# Mutational analysis of a minibinder against a DUF4124 domain-containing protein

The target was a DUF4124 domain-containing protein from a Gammaproteobacteria bacterium.

Target sequence: MFPAKYLSYLLLILVLSMTSNVYAEFYRWVDNTGTIHYSDSLPPAESQKKQELLNDTGRVVKTIPAPKTVGEIEEVQRLAKLEKLKKQKTEKAEHRDRVLLAMYLTVEDIELVRDERIETVESAIRITMIRKNRFTNKLDELNSSEQRLKANGNNTPSWLTKSRKHYKEQLANVDDILAIKEKEKLVIKKRFAGDINRYLELKDPELAAE

Starting binder sequence: GSVEVSDLGPIEALKAFMDFNAERALRAYRSGRQSAEEVREHYQLQIDYAAEYTEPDDARDIREIIERYRAQV

All structures and changes in binding described here came from computation, and none from measurement.

## Round 1: p.Thr54Leu

The binder mutation p.Thr54Leu ranked worse than the starting sequence, which remained the working design. Thr54 lay in a loop without lasting contact with the target, and the mutant could not be placed reliably, so the contacts did not explain the loss.

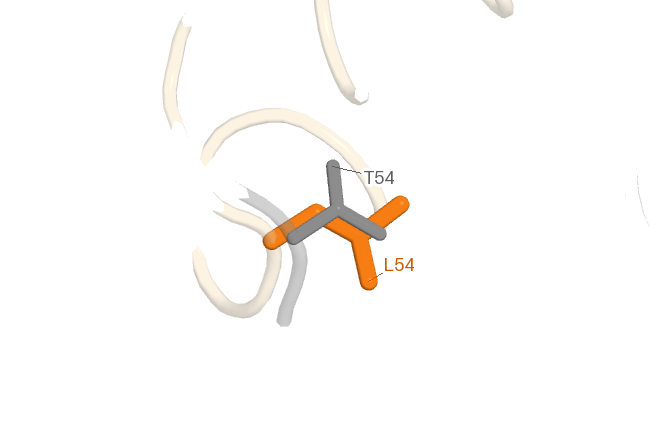
Binder p.Thr54Leu overlaid on the working design, old side chain gray and new orange, with no target residue (blue in other close-ups) near enough to draw. Dashes in these pictures mark polar contacts in a single prediction; a bond that most other predictions lack is treated as absent in the text.

## Round 2: p.Leu8Asp

Predicted affinity decreased sharply with p.Leu8Asp. This loop leucine also had no stable target partner, yet the mutant lacked a well-defined binding mode. Placing a charge in nonpolar surroundings may have been costly, although no lost contact accounted for the result.

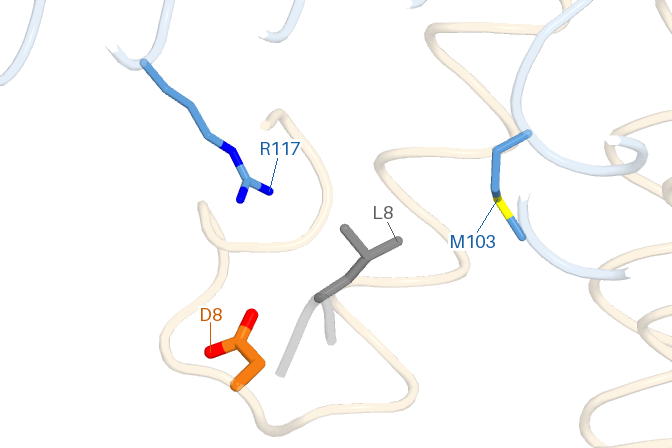
Overlay of p.Leu8Asp on the working design, with target Met103 and Arg117.

## Round 3: p.Tyr53Thr

The p.Tyr53Thr mutation was predicted to be strongly deleterious. Tyr53, in the binder's second helix, had rested against target His95 and Arg98. The mutant gave no dependable complex, plausibly because threonine was too short to replace the ring's surface.

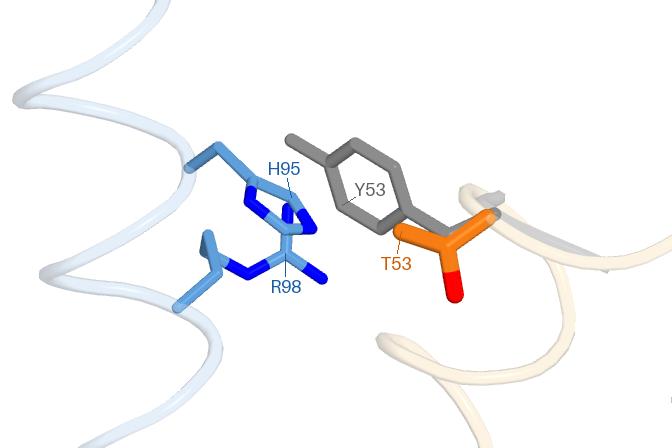
Overlay of p.Tyr53Thr, with target His95 and Arg98.

## Round 4: p.Phe17Leu

In the binder's first helix, p.Phe17Leu was predicted to be neutral and was not retained. Phe17 had touched target Met103, Tyr104 and Val113, whereas leucine reached only Met103. A new contact between binder Phe20 and target Leu112 may have compensated.

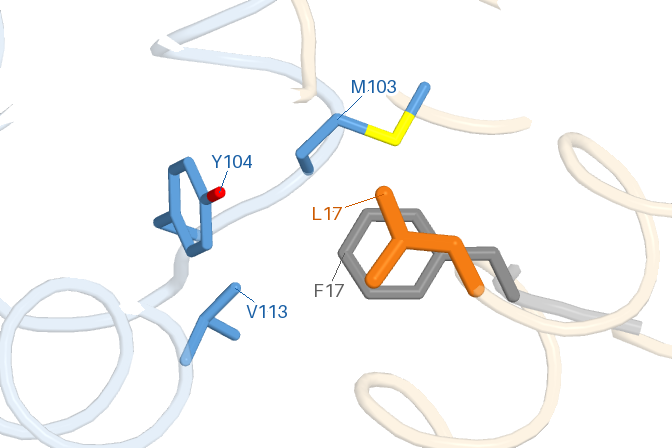
The p.Phe17Leu site, with target Met103, Tyr104 and Val113.

## Round 5: p.Met18Val

The p.Met18Val mutant ranked far worse. Met18, also in the first helix, had lain against target Met103, and with valine the binding arrangement became uncertain. A shorter, β-branched side chain probably offered less reach and suited the helix less well.

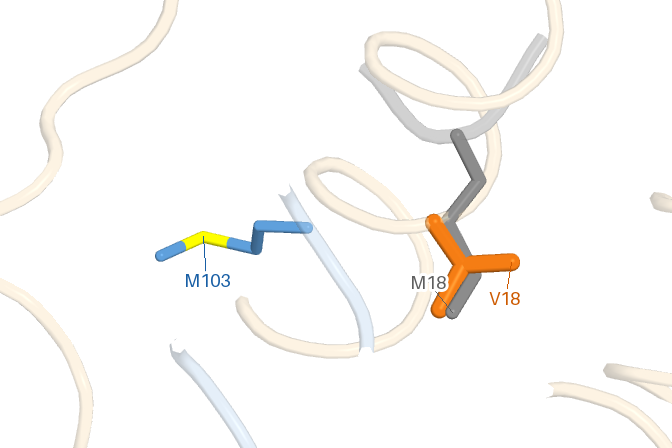
The p.Met18Val site, with target Met103.

## Round 6: p.Phe17Ile

With p.Phe17Ile, predicted affinity decreased. The ring's contacts with target Met103, Tyr104 and Val113 gave way to a poorly defined complex. Since its isomer leucine had been tolerated, isoleucine's branching next to the helical backbone was a likelier cause than its size.

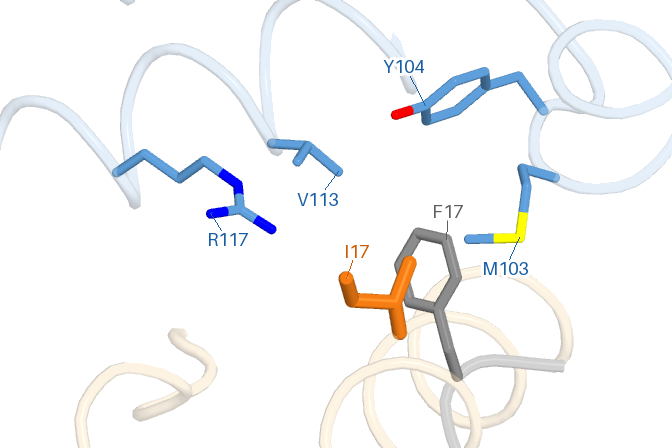
The p.Phe17Ile site, with target Met103, Tyr104, Val113 and Arg117.

## Round 7: p.Gln34Met

The loop mutation p.Gln34Met ranked far worse. Binder Gln34 had leaned on target Leu105 and Thr106, but the mutant yielded no trustworthy placement. A long, flexible nonpolar chain may have fitted poorly against this target loop.

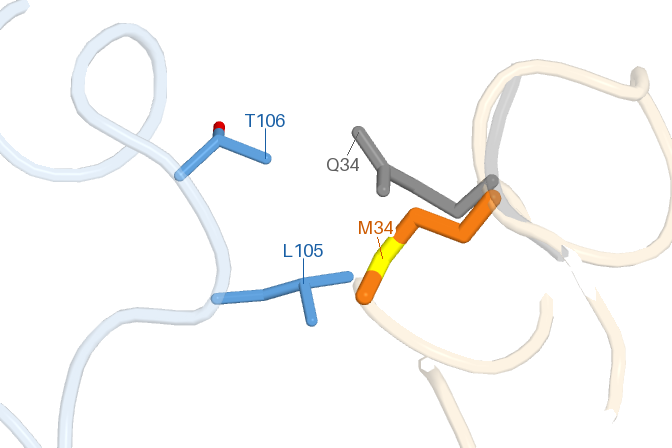
Overlay of p.Gln34Met, with target Leu105 and Thr106.

## Round 8: p.Val39Tyr

Introducing p.Val39Tyr into the second helix greatly decreased predicted affinity. Binder Val39 had only grazed target Leu105, and the mutant complex could not be modelled with confidence. The much larger ring may have crowded either the interface or the binder's own helices.

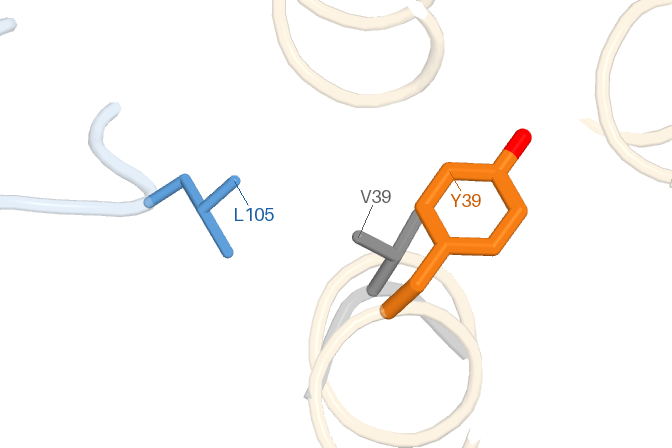
Overlay of p.Val39Tyr, with target Leu105.

## Round 9: p.Glu52Gln

The p.Glu52Gln mutation was predicted to be highly deleterious. Glu52, in the second helix, had formed a salt bridge with target Arg98. Glutamine, similar in size but uncharged, left the binder's position unresolved, suggesting that the negative charge mattered.

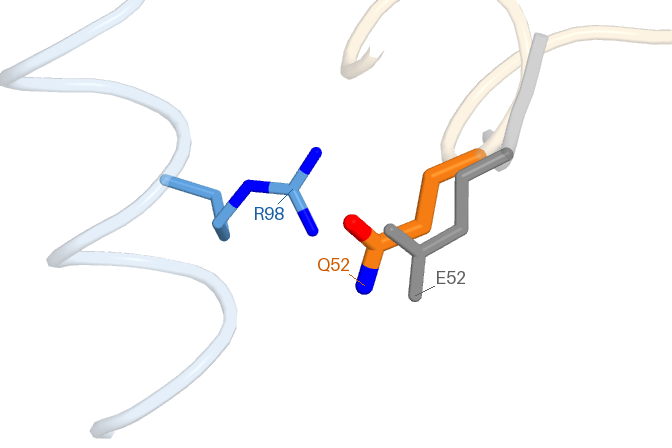
Overlay of p.Glu52Gln, with target Arg98.

## Round 10: p.Ala28Val

The p.Ala28Val mutant ranked far below the working design, which was still the starting sequence. Ala28, in the first helix, had lightly brushed target Leu105, and valine gave no convincing complex. The site perhaps lacked room for extra methyl groups, or depended on alanine's strong helical preference.

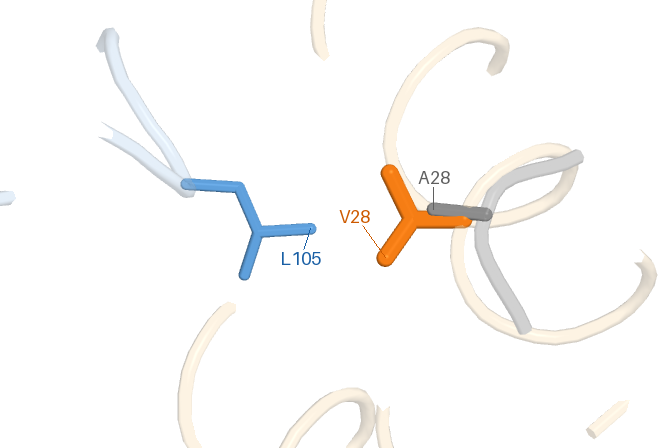
Overlay of p.Ala28Val, with target Leu105.

## Round 11: p.Glu52Asp

With p.Glu52Asp, predicted affinity increased, and the mutant became the working design. Aspartate preserved the salt bridge to target Arg98, while binder Asp48 gained a backbone hydrogen bond to the same arginine. Taken with the glutamine result, this suggested that the site favored an acid, and that the shorter one held Arg98 in a better position against the helix.

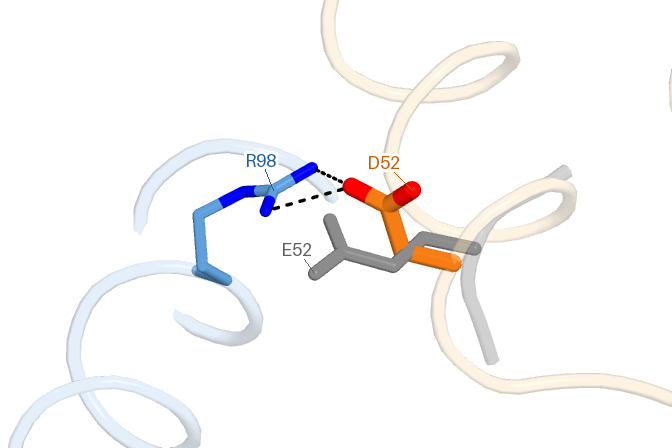
The p.Glu52Asp site, with target Arg98.

## Round 12: p.Phe17Met

The p.Phe17Met mutation left predicted affinity essentially unchanged and was set aside. Methionine lost the ring's contacts with target Tyr104 and Val113 and only skimmed target Met103, which also lost contact with binder Tyr49. As with leucine, an aromatic ring appeared dispensable here.

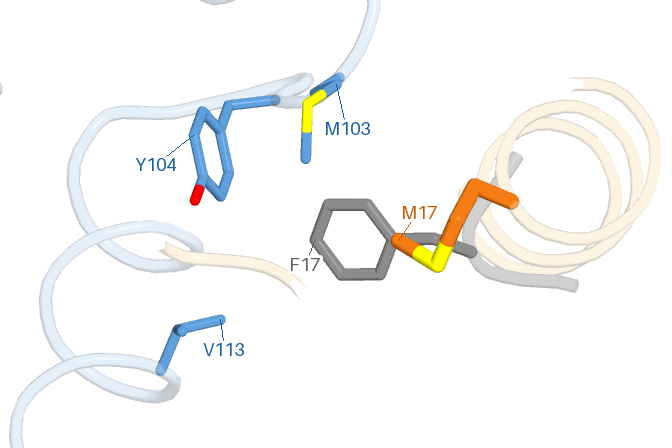
The p.Phe17Met site, with target Met103, Tyr104 and Val113.

## Round 13: p.Tyr49His

The p.Tyr49His mutant ranked much worse. From the second helix, Tyr49 had hydrogen-bonded to target His95 and nestled against that residue, Arg98, Val99, Ala102 and Met103. No reliable binding mode emerged with histidine, whose smaller, more polar ring probably covered this largely nonpolar patch poorly.

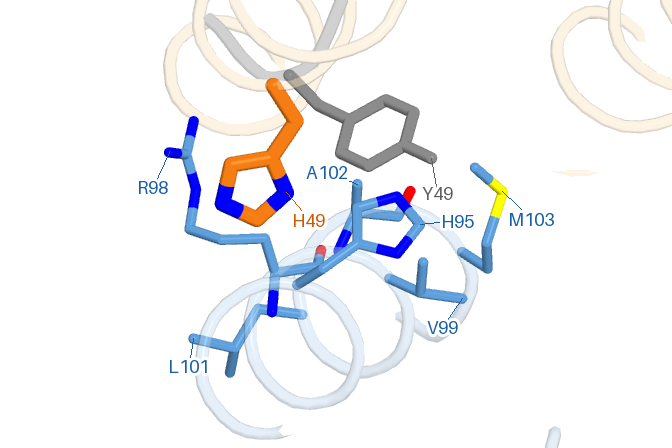
Overlay of p.Tyr49His, with target His95, Arg98, Val99, Leu101, Ala102 and Met103.

## Round 14: p.His42Trp

Predicted affinity fell steeply with p.His42Trp. In the working design, this second-helix histidine had hydrogen-bonded to the backbone of target Leu101 and touched target Tyr104 and Leu105. The mutant's placement was uncertain, possibly because the bulky indole could neither fit that space nor reproduce the bond.

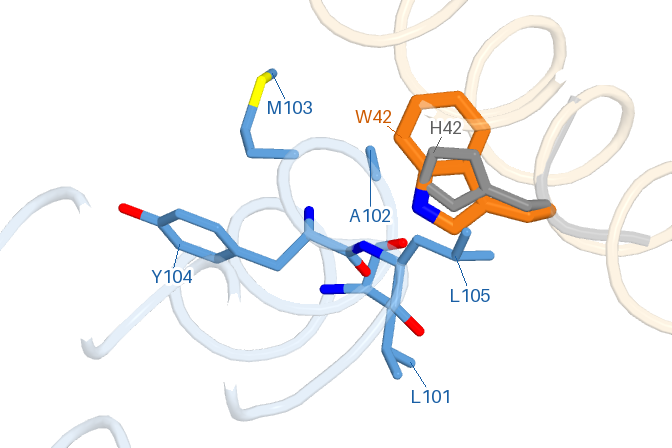
Overlay of p.His42Trp, with target residues Leu101 through Leu105.

## Round 15: p.Gln34Val

The p.Gln34Val mutation was predicted to be beneficial and was carried forward. Valine maintained glutamine's contact with target Leu105. Elsewhere, binder His42 gained a contact with target Ala102, and binder Phe17 lost one with target Tyr104. Because methionine had fared badly here, albeit before Asp52 was adopted, compact shape seemed to matter more than hydrophobicity alone.

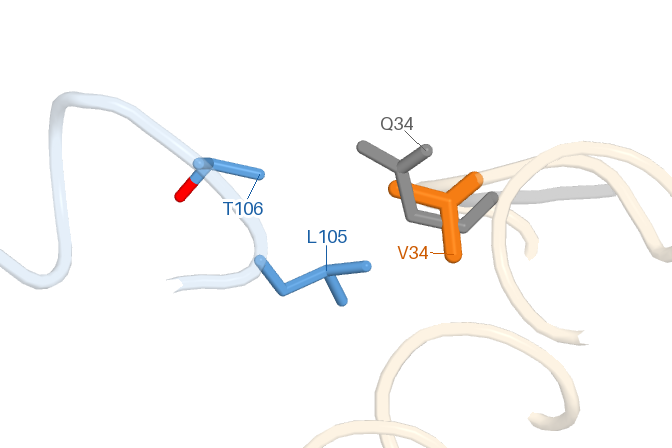
The p.Gln34Val site, with target Leu105 and Thr106.

## Round 16: p.Asn21Met

The first-helix mutation p.Asn21Met ranked better and joined the working design. Asparagine's hydrogen bond to the backbone of target Met103 was exchanged for methionine's contacts with target Tyr104 and Asp109. Binder Phe17 regained target Tyr104 and Val113, and binder Phe20 met target Leu112. The broader packing apparently outweighed the lost bond.

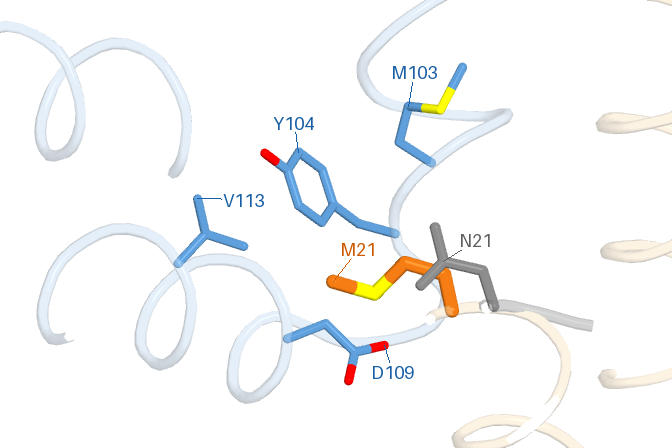
The p.Asn21Met site, with target Met103, Tyr104, Asp109 and Val113.

## Round 17: p.Tyr49Leu

The p.Tyr49Leu mutation decreased predicted affinity and was discarded. Leucine still touched target Arg98, Val99 and Ala102, but lost Met103 and His95, including the hydrogen bond. Binder Leu14, Phe17 and Asp48 also parted from target Met103, Tyr104 and Arg98, respectively. A new contact from binder Leu45 to target Ala102 and a hydrogen bond from binder Tyr53 to target His95 evidently did not compensate. Like histidine, leucine seemed unable to match tyrosine's combination of broad surface and a far-reaching hydroxyl.

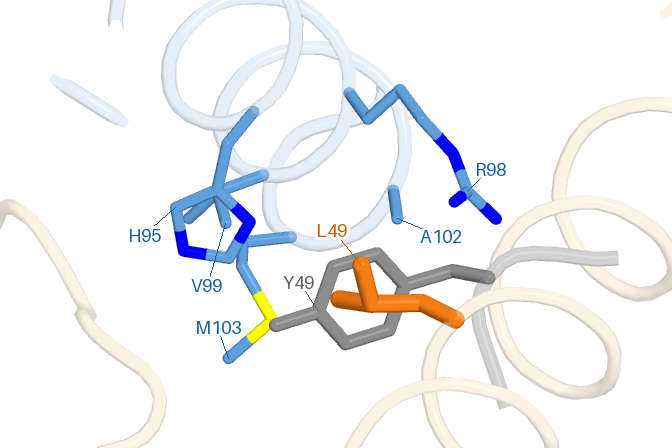
The p.Tyr49Leu site, with target His95, Arg98, Val99, Ala102 and Met103.

## The resulting design and the target's preferences

The best design carried p.Asn21Met, p.Gln34Val and p.Glu52Asp. It ranked far better than the starting binder, and its interface was modelled with confidence.

Final binder sequence: GSVEVSDLGPIEALKAFMDFMAERALRAYRSGRVSAEEVREHYQLQIDYAADYTEPDDARDIREIIERYRAQV

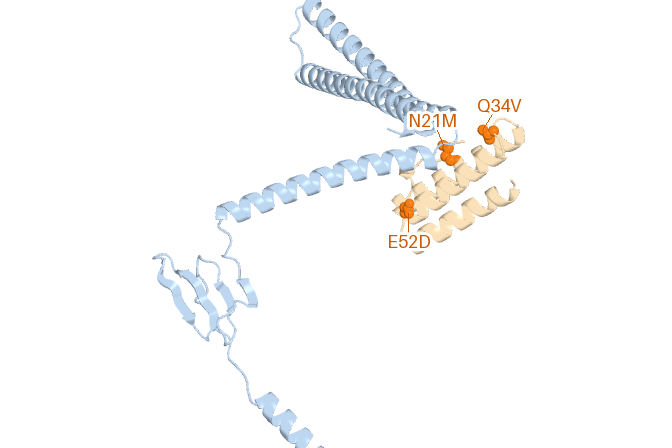
The final complex, with the target pale blue, the binder pale orange and the side chains of Met21, Val34 and Asp52 as orange spheres.

The predictions favored a binder that covered the target's largely nonpolar stretch from Val99 to Leu105 and paired with the charges on either side. On the binder's second helix, this meant tyrosines at positions 49 and 53, histidine at 42, and an acid at 52, preferably aspartate, facing target Arg98. On the first helix, methionine was preferred at 18 and 21, against target Met103 and Tyr104 respectively, while position 17 accepted phenylalanine, leucine or methionine. A compact valine at binder position 34 suited target Leu105. Binder Arg24 formed a salt bridge with target Asp109, and binder Leu14, Phe20, Leu45, Gln46 and Asp48 added contacts, but these positions were never varied.

The predictions disfavored β-branched replacements at the binder's helical positions 17, 18, 28 and 53, large rings at 39 and 42, methionine at 34, smaller side chains at 49 and loss of charge at 52. They also favored keeping binder Leu8 over aspartate and Thr54 over leucine, even though neither loop residue held a steady contact with the target.